# Mutating a nanobody against Rmet_0111

The target is Rmet_0111, a UPF0225 protein from Cupriavidus metallidurans. Its binding site combines aromatic and aliphatic side chains from strands and a helix with polar and charged neighbours, several of them in loops.

Target sequence: MTNKGRAGTGPAPCPCGNGAYDTCCGRFHRGEASPPTAEALMRSRYSAYVLGDVSWLRQTWHASTCPPDLSADPGTNWLGLTVKSHAQQDATHATVEFVARYKVGGRAHRLHELSRFVFESREPGEASRWLYVDGDLREPA

The binder is a nanobody of 115 residues, starting from this sequence: QLQLVESGGGLVQAGGSMRLSCAASRNTDGYYVGWHRQAPGKQRELVAKIGGDGTYYADSVKGRFTISRDNTKNTVYLQMNSLKVEDTAVYYCAARRIFTGREYWGQGTQVTVSS

Here is the predicted structure of the unmutated complex.
Amino acid sequence: MTNKGRAGTGPAPCPCGNGAYDTCCGRFHRGEASPPTAEALMRSRYSAYVLGDVSWLRQTWHASTCPPDLSADPGTNWLGLTVKSHAQQDATHATVEFVARYKVGGRAHRLHELSRFVFESREPGEASRWLYVDGDLREPA
Amino acid sequence: QLQLVESGGGLVQAGGSMRLSCAASRNTDGYYVGWHRQAPGKQRELVAKIGGDGTYYADSVKGRFTISRDNTKNTVYLQMNSLKVEDTAVYYCAARRIFTGREYWGQGTQVTVSS
């Protein structure tokens, strides 16, 4: 088998910070598995934002809160994700607290949110899955 | 939490101009801020959005409406020129951080364009 790569041929790191993309968030994006926890889902959604995968974002967003104008953000330079906590309140409700850092137009931004997730079917007849609902911002006034 | 208060609506003659203001309780740098409108019997529609490195305008308002942001006043404006009767609606300001789904909405301001 020929070597197909040059500089940068090693496994691509997962944007979420949890190892290689192909064995981390990529397996979810490719449909090979479902995220098993709200934290795994949240990490996969962060990676989708970095990669511009709007389809993943829309399909994992609770229909009651999904923005109708969701689009890729190619002008955003994502700088990293820190998961601060993950709590599962019951079989179908969980929260994840995180900080995401990014730049737009040369200005740095810090997003700190306590995000809410539910485990339910997105459409009647579909298997249940973790879905992002919304969250509370933990930013300075 | 982010609070948004719209102002500047009212009655205006067709062909006229009006400027809407969306005053935010904090700086909205790092938010997408949009103006939406809902005419009687219609679905709410995005009219204009500012955020990231750009702006968006619905085709029905392109060339006539301009969205802008003044971060020193925590305010986003919608300048509406060459108004048509079809622009009559309640106009809502909404803001959302990039990455998250939490949207914050104002109470709306009525714009009525008379012929």

Numbering is sequential along each chain and follows no antibody scheme. Every structure and binding outcome here is computed, not measured.

## CDR3 and the aromatic pocket

Problem: In which direction do the binder mutations F99M and R102T move predicted binding, relative to the starting design?

Solution: Upward; predicted binding improves. In CDR3, M99 sits among the same target residues as the phenylalanine (Y46, Y49, W78, F98 and L111), without its backbone hydrogen bond to Y49. T102 keeps a hydrogen bond to the target's G135 backbone, giving up a salt bridge with D136 but escaping the like charge of R116. A more flexible pocket residue or reduced repulsion could explain the gain. Both mutations carry forward.

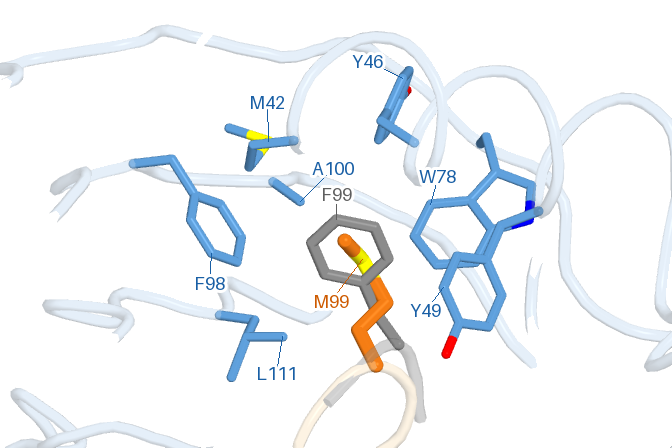
F99M, with the old side chain in gray, the new one in orange, and target residues including Y46, Y49, W78 and F98 in blue. Only one of the repeated predictions is pictured each time, with dashes for its possible hydrogen bonds; only those that persist from model to model count as bonds in the text.

## Charged and polar contacts of the loops

Problem: Do D29E and Y32I in CDR1, with D53S in CDR2, improve on the best design so far?

Solution: No, a regression is predicted, and they are dropped. E29 preserves the salt bridge with target R107, while S53 trades contact with target P74 for a backbone hydrogen bond to D73. I32 has no hydroxyl to replace the tyrosine's hydrogen bond to target D73, a plausible cause of the decline.

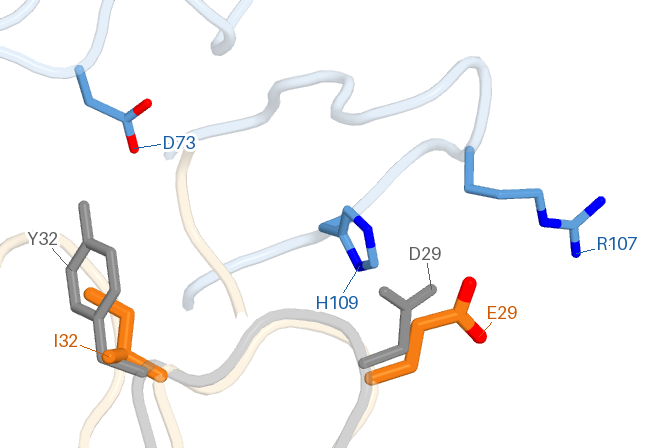
D29E and Y32I with target D73, R107 and H109.

Problem: Is there reason to worry about R97N in CDR3?

Solution: Yes, binding is predicted to worsen greatly, so R97 stays. The arginine hydrogen-bonds to target Y102 and the R110 backbone, rests against L111 and pairs with E139. With the shorter, neutral asparagine, the binder cannot be placed reliably, so the contacts cannot establish the cause.

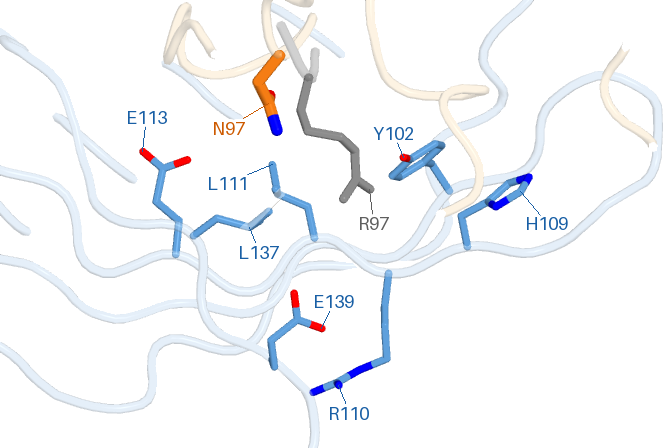
R97N with target Y102, R110, L111 and E139.

## CDR3 along the strands, and its neighbours

Problem: A design with D29E, T100S and G101A is claimed to bind better than the best design so far. Agree or disagree?

Solution: Agree, it is predicted to bind better, and all three mutations carry forward. A101 keeps glycine's backbone hydrogen bond to target Y132 and now nestles against W61, Y132 and D134. S100 retains a hydrogen bond to target E113, loses that to Y132 and meets L111. E29 still lies against target R107 and H109, here without the salt bridge. Alanine's methyl group may fill a small hollow, though its effect is not isolated.

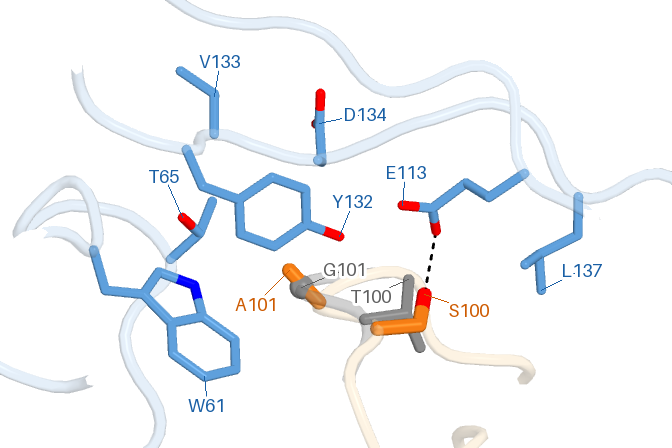
G101A and T100S with target W61, E113, Y132 and D134.

Problem: Could R26L in CDR1 and R96I in CDR3 give the binder a tighter hold?

Solution: No, the modelled hold is looser, and both arginines stay. L26 touches target A141 in place of a salt bridge with E139 and a hydrogen bond to the P140 backbone. The shorter I96 no longer reaches target P67. Binder G30 and Y31 also lose hydrogen bonds, so the cost may be spread across the interface.

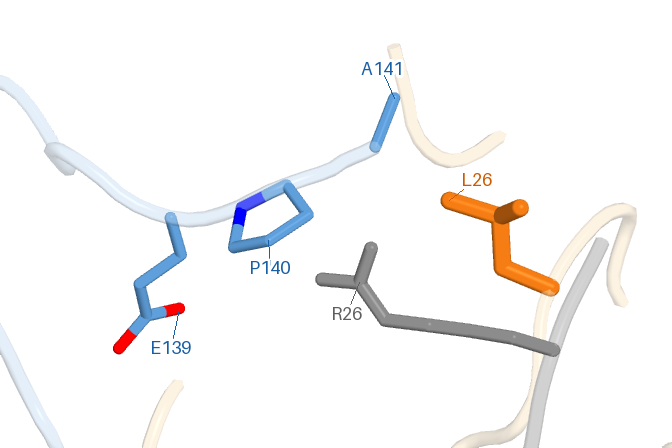
R26L with target E139, P140 and A141.

Problem: Which way, if any, does T102S shift binding?

Solution: No clear shift is predicted, and T102 stays. Serine, like threonine, hydrogen-bonds to the target's G135 backbone and touches L137, suggesting that threonine's extra methyl group matters little.

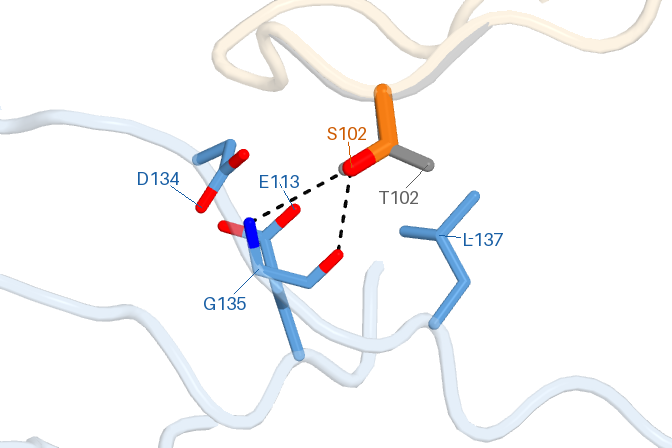
T102S with target G135 and L137.

Problem: Is G52K in CDR2, together with A101N in CDR3, an improvement?

Solution: No, it is a large predicted regression, and neither is kept. G52 only grazes target D73 and V104, whereas K52 lies against G75 and V104. N101 retains alanine's contacts and adds hydrogen bonds to the target backbone at T65 and V133. These gains do not explain the result. Burying a polar amide may be costly, and binder E29 also loses its packing against target R107 and H109.

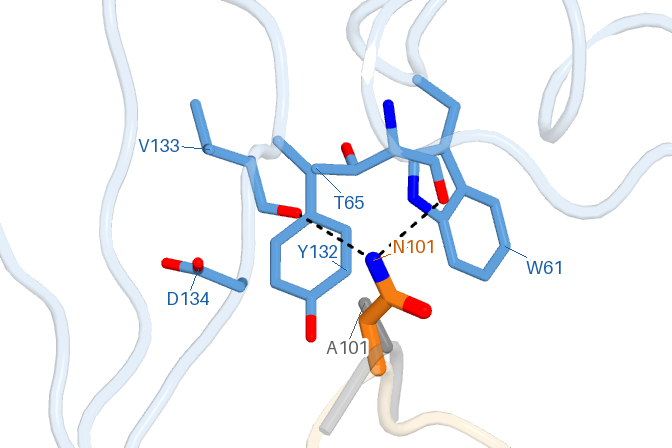
A101N with target W61, T65, Y132 and V133.

Problem: Should S100W and T102L raise concern about binding?

Solution: Yes, predicted binding falls sharply, and both are discarded. S100 and T102 offer hydroxyls to target E113 and the G135 backbone while touching L111 and L137. The new design has no dependable modelled position. Crowding by larger side chains and loss of the hydroxyls are possible explanations.

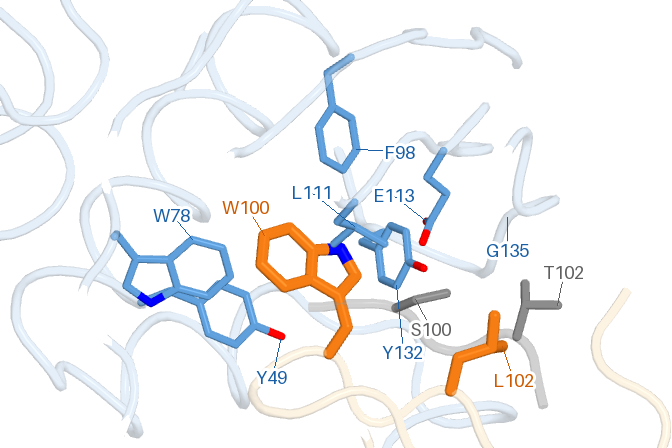
S100W and T102L with target L111, E113, Y132 and G135.

## CDR2 and the base of CDR3

Problem: Suppose someone claims that G51Y, R97G and A101G together beat the best design so far. Do you agree?

Solution: Disagree; predicted binding is about equal, and none is kept. Unlike glycine, Y51 reaches target D73 and V104 and hydrogen-bonds to T76. G97 gives up the arginine's contacts with target Y102, L111 and E139, and G101 keeps only its backbone bond to target Y132. Gains and losses may cancel.

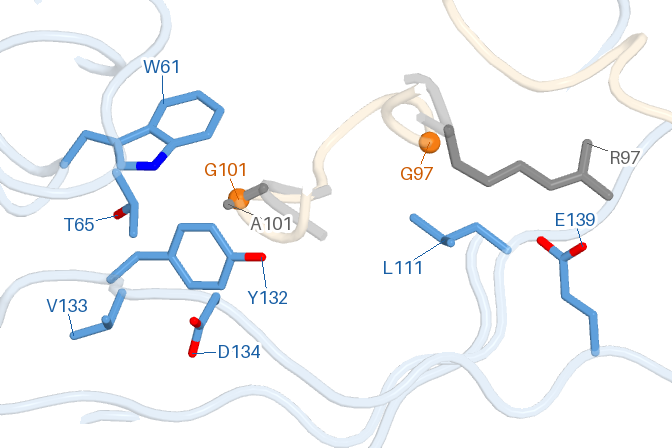
A101G and R97G with target W61, L111, Y132 and E139.

Problem: Might D53G and R97P tighten the binder's hold?

Solution: No, the predicted hold stays similar, so neither carries forward. G53 removes a negative charge near target D73 but has only slight contact left with G75. P97 loses the arginine's bonds to target Y102 and E139, yet rests against L111 and L137. Nonpolar contact and reduced repulsion may compensate, and arginine is evidently replaceable in some settings.

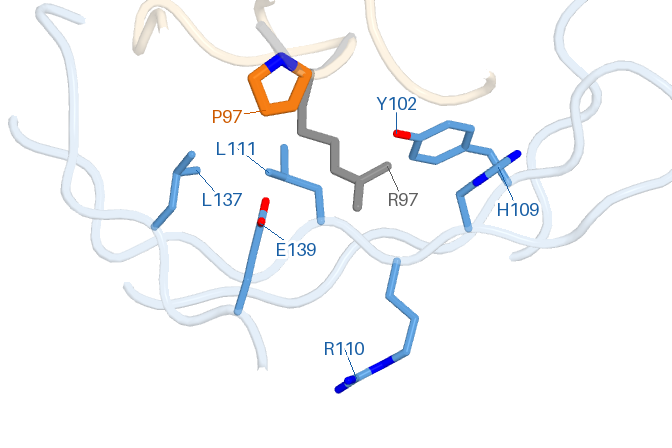
R97P with target Y102, L111, L137 and E139.

Problem: In what direction does binding move with K49Y, D53S and R96F?

Solution: Steeply downward in the prediction, and all are dropped. Beforehand, binder K49 forms a salt bridge with target D69, binder D53 touches target G75, and binder R96 lies against target P67. Afterwards, the binder's placement is too uncertain to read contacts from. Losing the charge pair may contribute, but no single mutation can be blamed.

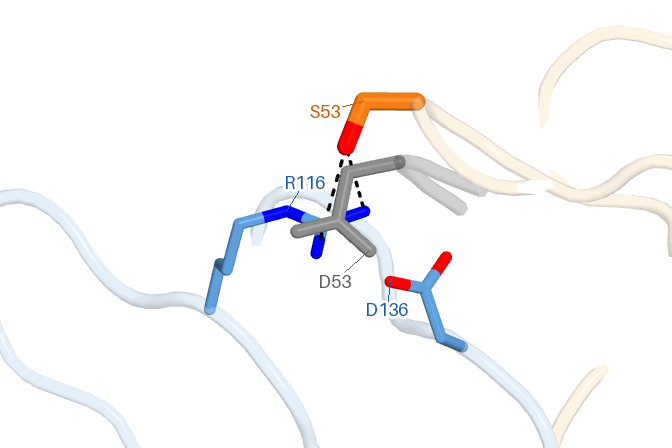
D53S, with the old binder laid onto the new pose, beside target R116 and D136.

Problem: Does G51F improve binding to the target?

Solution: Yes, an improvement is predicted, and F51 carries forward. Glycine makes no lasting contact here, whereas the phenyl ring lies against target D73 and V104. As the only mutation, it earns the credit, probably for covering the nonpolar side chain of target V104.

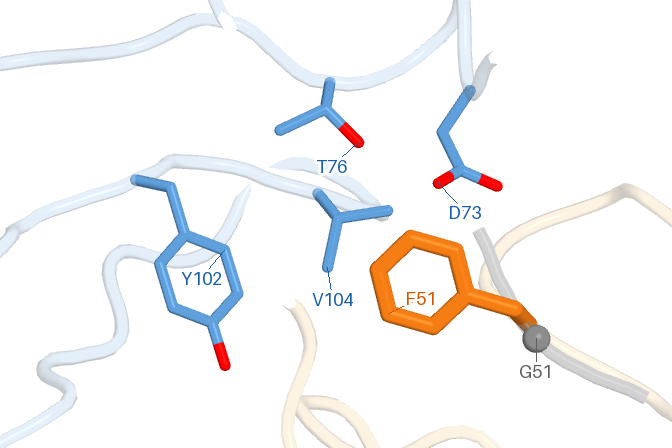
G51F with target D73, T76, Y102 and V104.

## Contacts across the CDRs

Problem: Are G30L in CDR1, with I98V and T102Y in CDR3, a cause for worry?

Solution: No, they seem to leave predicted binding alone, and they are not adopted. L30 loses the backbone hydrogen bond to target Y102. The smaller V98 still meets target D73, W78 and Y102 but not Y49. The binder's new Y102 keeps contact with target L137 without bonding to G135. A new hydrogen bond from binder N27 to target R107 may help offset these losses.

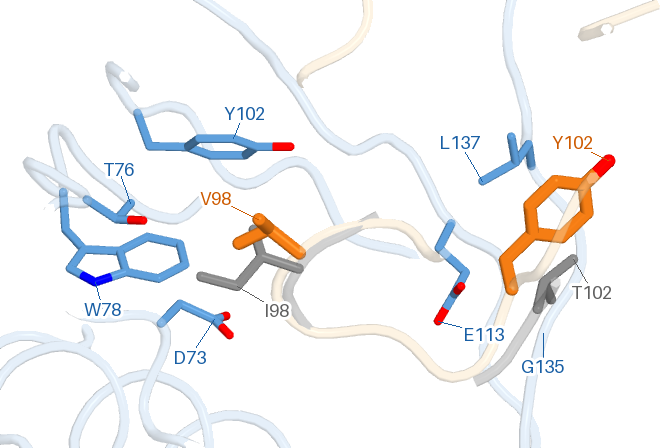
I98V and T102Y with target D73, W78, Y102 and L137.

Problem: The claim is that Y32I, D53G and A101G make a better binder than the best design so far. Agree or disagree?

Solution: Disagree; it is expected to bind worse and is set aside. I32 only brushes target D73, where tyrosine both packs and hydrogen-bonds. G101 loses alanine's packing against target W61, Y132 and D134. Binder position 53 has no stable contact before or after, so the other two mutations are the likelier causes.

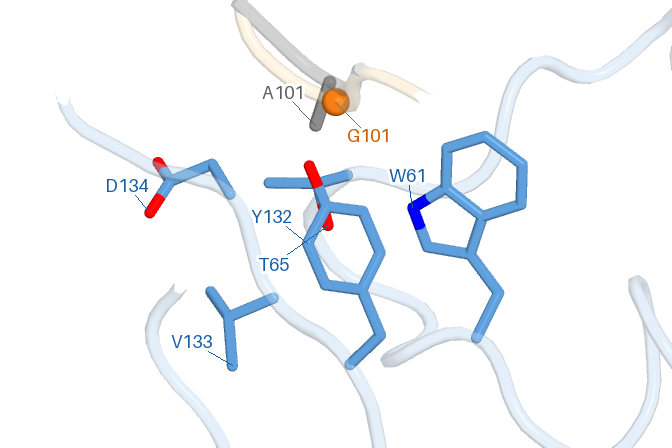
A101G with target W61, Y132 and D134.

Problem: Could E29W in CDR1 strengthen the grip on the target?

Solution: No, the computed grip is looser, and E29 stays. Tryptophan keeps the packing against target R107 and H109, touches G105, and hydrogen-bonds to H109 and the V104 backbone. It cannot form glutamate's salt bridge with target R107, however. An acidic residue may suit this basic patch better than a bulky ring with more contacts.

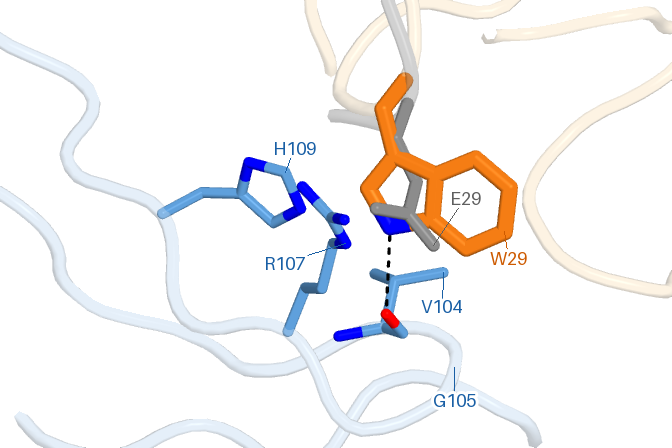
E29W with target V104, G105, R107 and H109.

Problem: Which way does binding go with E29D, R97F and E103Y?

Solution: Downward; predicted binding deteriorates, and none is retained. D29 keeps the salt bridge with target R107 but loses packing there and at H109. F97 lies against target Y102, L111 and L137 without the arginine's hydrogen bond or salt bridge. Binder position 103 makes no lasting contact either way. Binder Y31 and K49 also lose hydrogen bonds, leaving the cause unresolved.

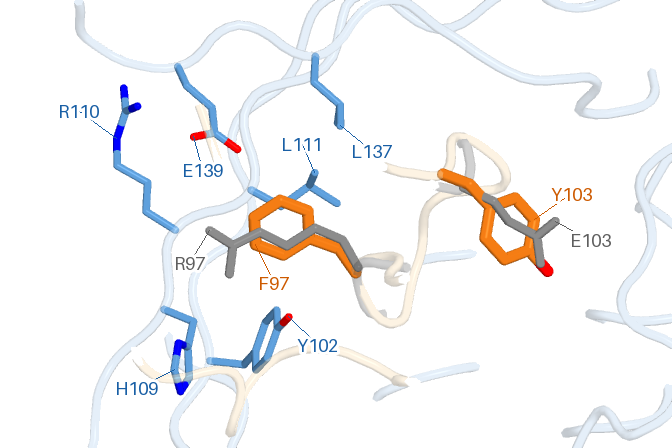
R97F and E103Y with target Y102, L111, L137 and E139.

Problem: Does R26H in CDR1 count as an improvement?

Solution: No, predicted binding is neither better nor worse, and R26 stays. Histidine loses the salt bridge with target E139 and finds no steady partner. That bridge appears dispensable, perhaps because binder Y31 and R97 still engage the same glutamate.

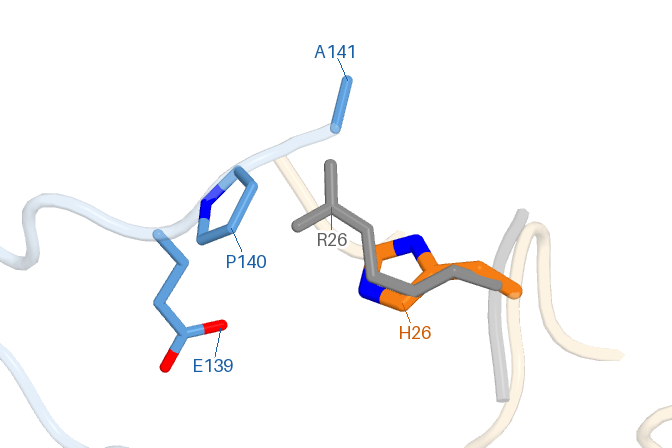
R26H with target E139, P140 and A141.

Problem: Could F51I in CDR2 make the binder hold on more tightly?

Solution: No, the modelled hold stays similar, and F51 remains. Isoleucine loses the ring's contact with target D73 but still meets V104. This suggests that nonpolar contact with the valine matters more than aromaticity.

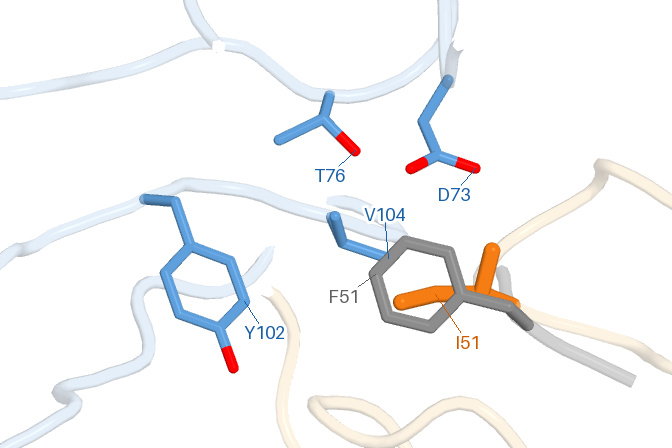
F51I with target D73, T76, Y102 and V104.

## The whole interface

The best design overall carries D29E, G51F, F99M, T100S, G101A and R102T. It is predicted to bind far better than the starting design, and its interface is modelled with confidence.

Final sequence: QLQLVESGGGLVQAGGSMRLSCAASRNTEGYYVGWHRQAPGKQRELVAKIFGDGTYYADSVKGRFTISRDNTKNTVYLQMNSLKVEDTAVYYCAARRIMSATEYWGQGTQVTVSS

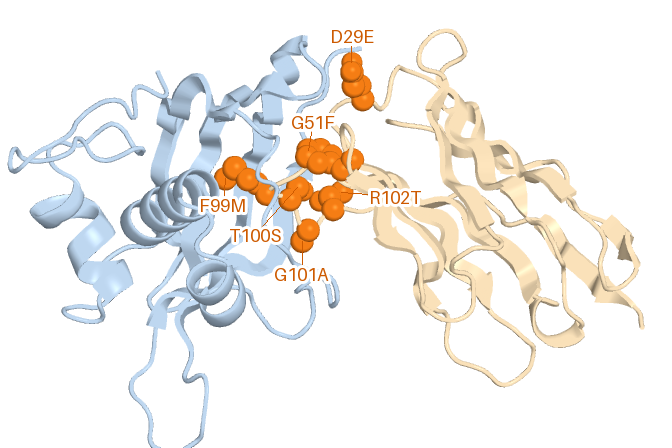
The final complex, with the target in pale blue, the binder in pale orange, and side chains that differ from the start as orange spheres.

The predictions favor a CDR3 with hydrophobic side chains at 98 and 99, against the target's aromatic cluster around W78, followed by small residues. Serine at binder position 100 serves target E113, alanine at 101 fits against target W61 and Y132, and threonine or serine at 102 reaches the target's G135 backbone. Most of these preferences come from combined mutations, so their separate worth is uncertain.

The clearest individual gain is a hydrophobic side chain at binder position 51, facing target V104, where phenylalanine and isoleucine do about equally well. The favored designs also keep an acidic residue at 29 for target R107, tyrosine at 32 for target D73, lysine at 49 for target D69 and arginine at 96 for target P67. Arginine suits position 97, although glycine and proline are tolerated alongside other mutations.

The predictions argue directly against asparagine at binder position 97 and tryptophan at 29. They also strongly disfavor the combinations S100W with T102L, G52K with A101N, and K49Y with D53S and R96F. On this target, added bulk is favored where it meets open nonpolar surface, and extra contacts alone do not ensure better predicted binding.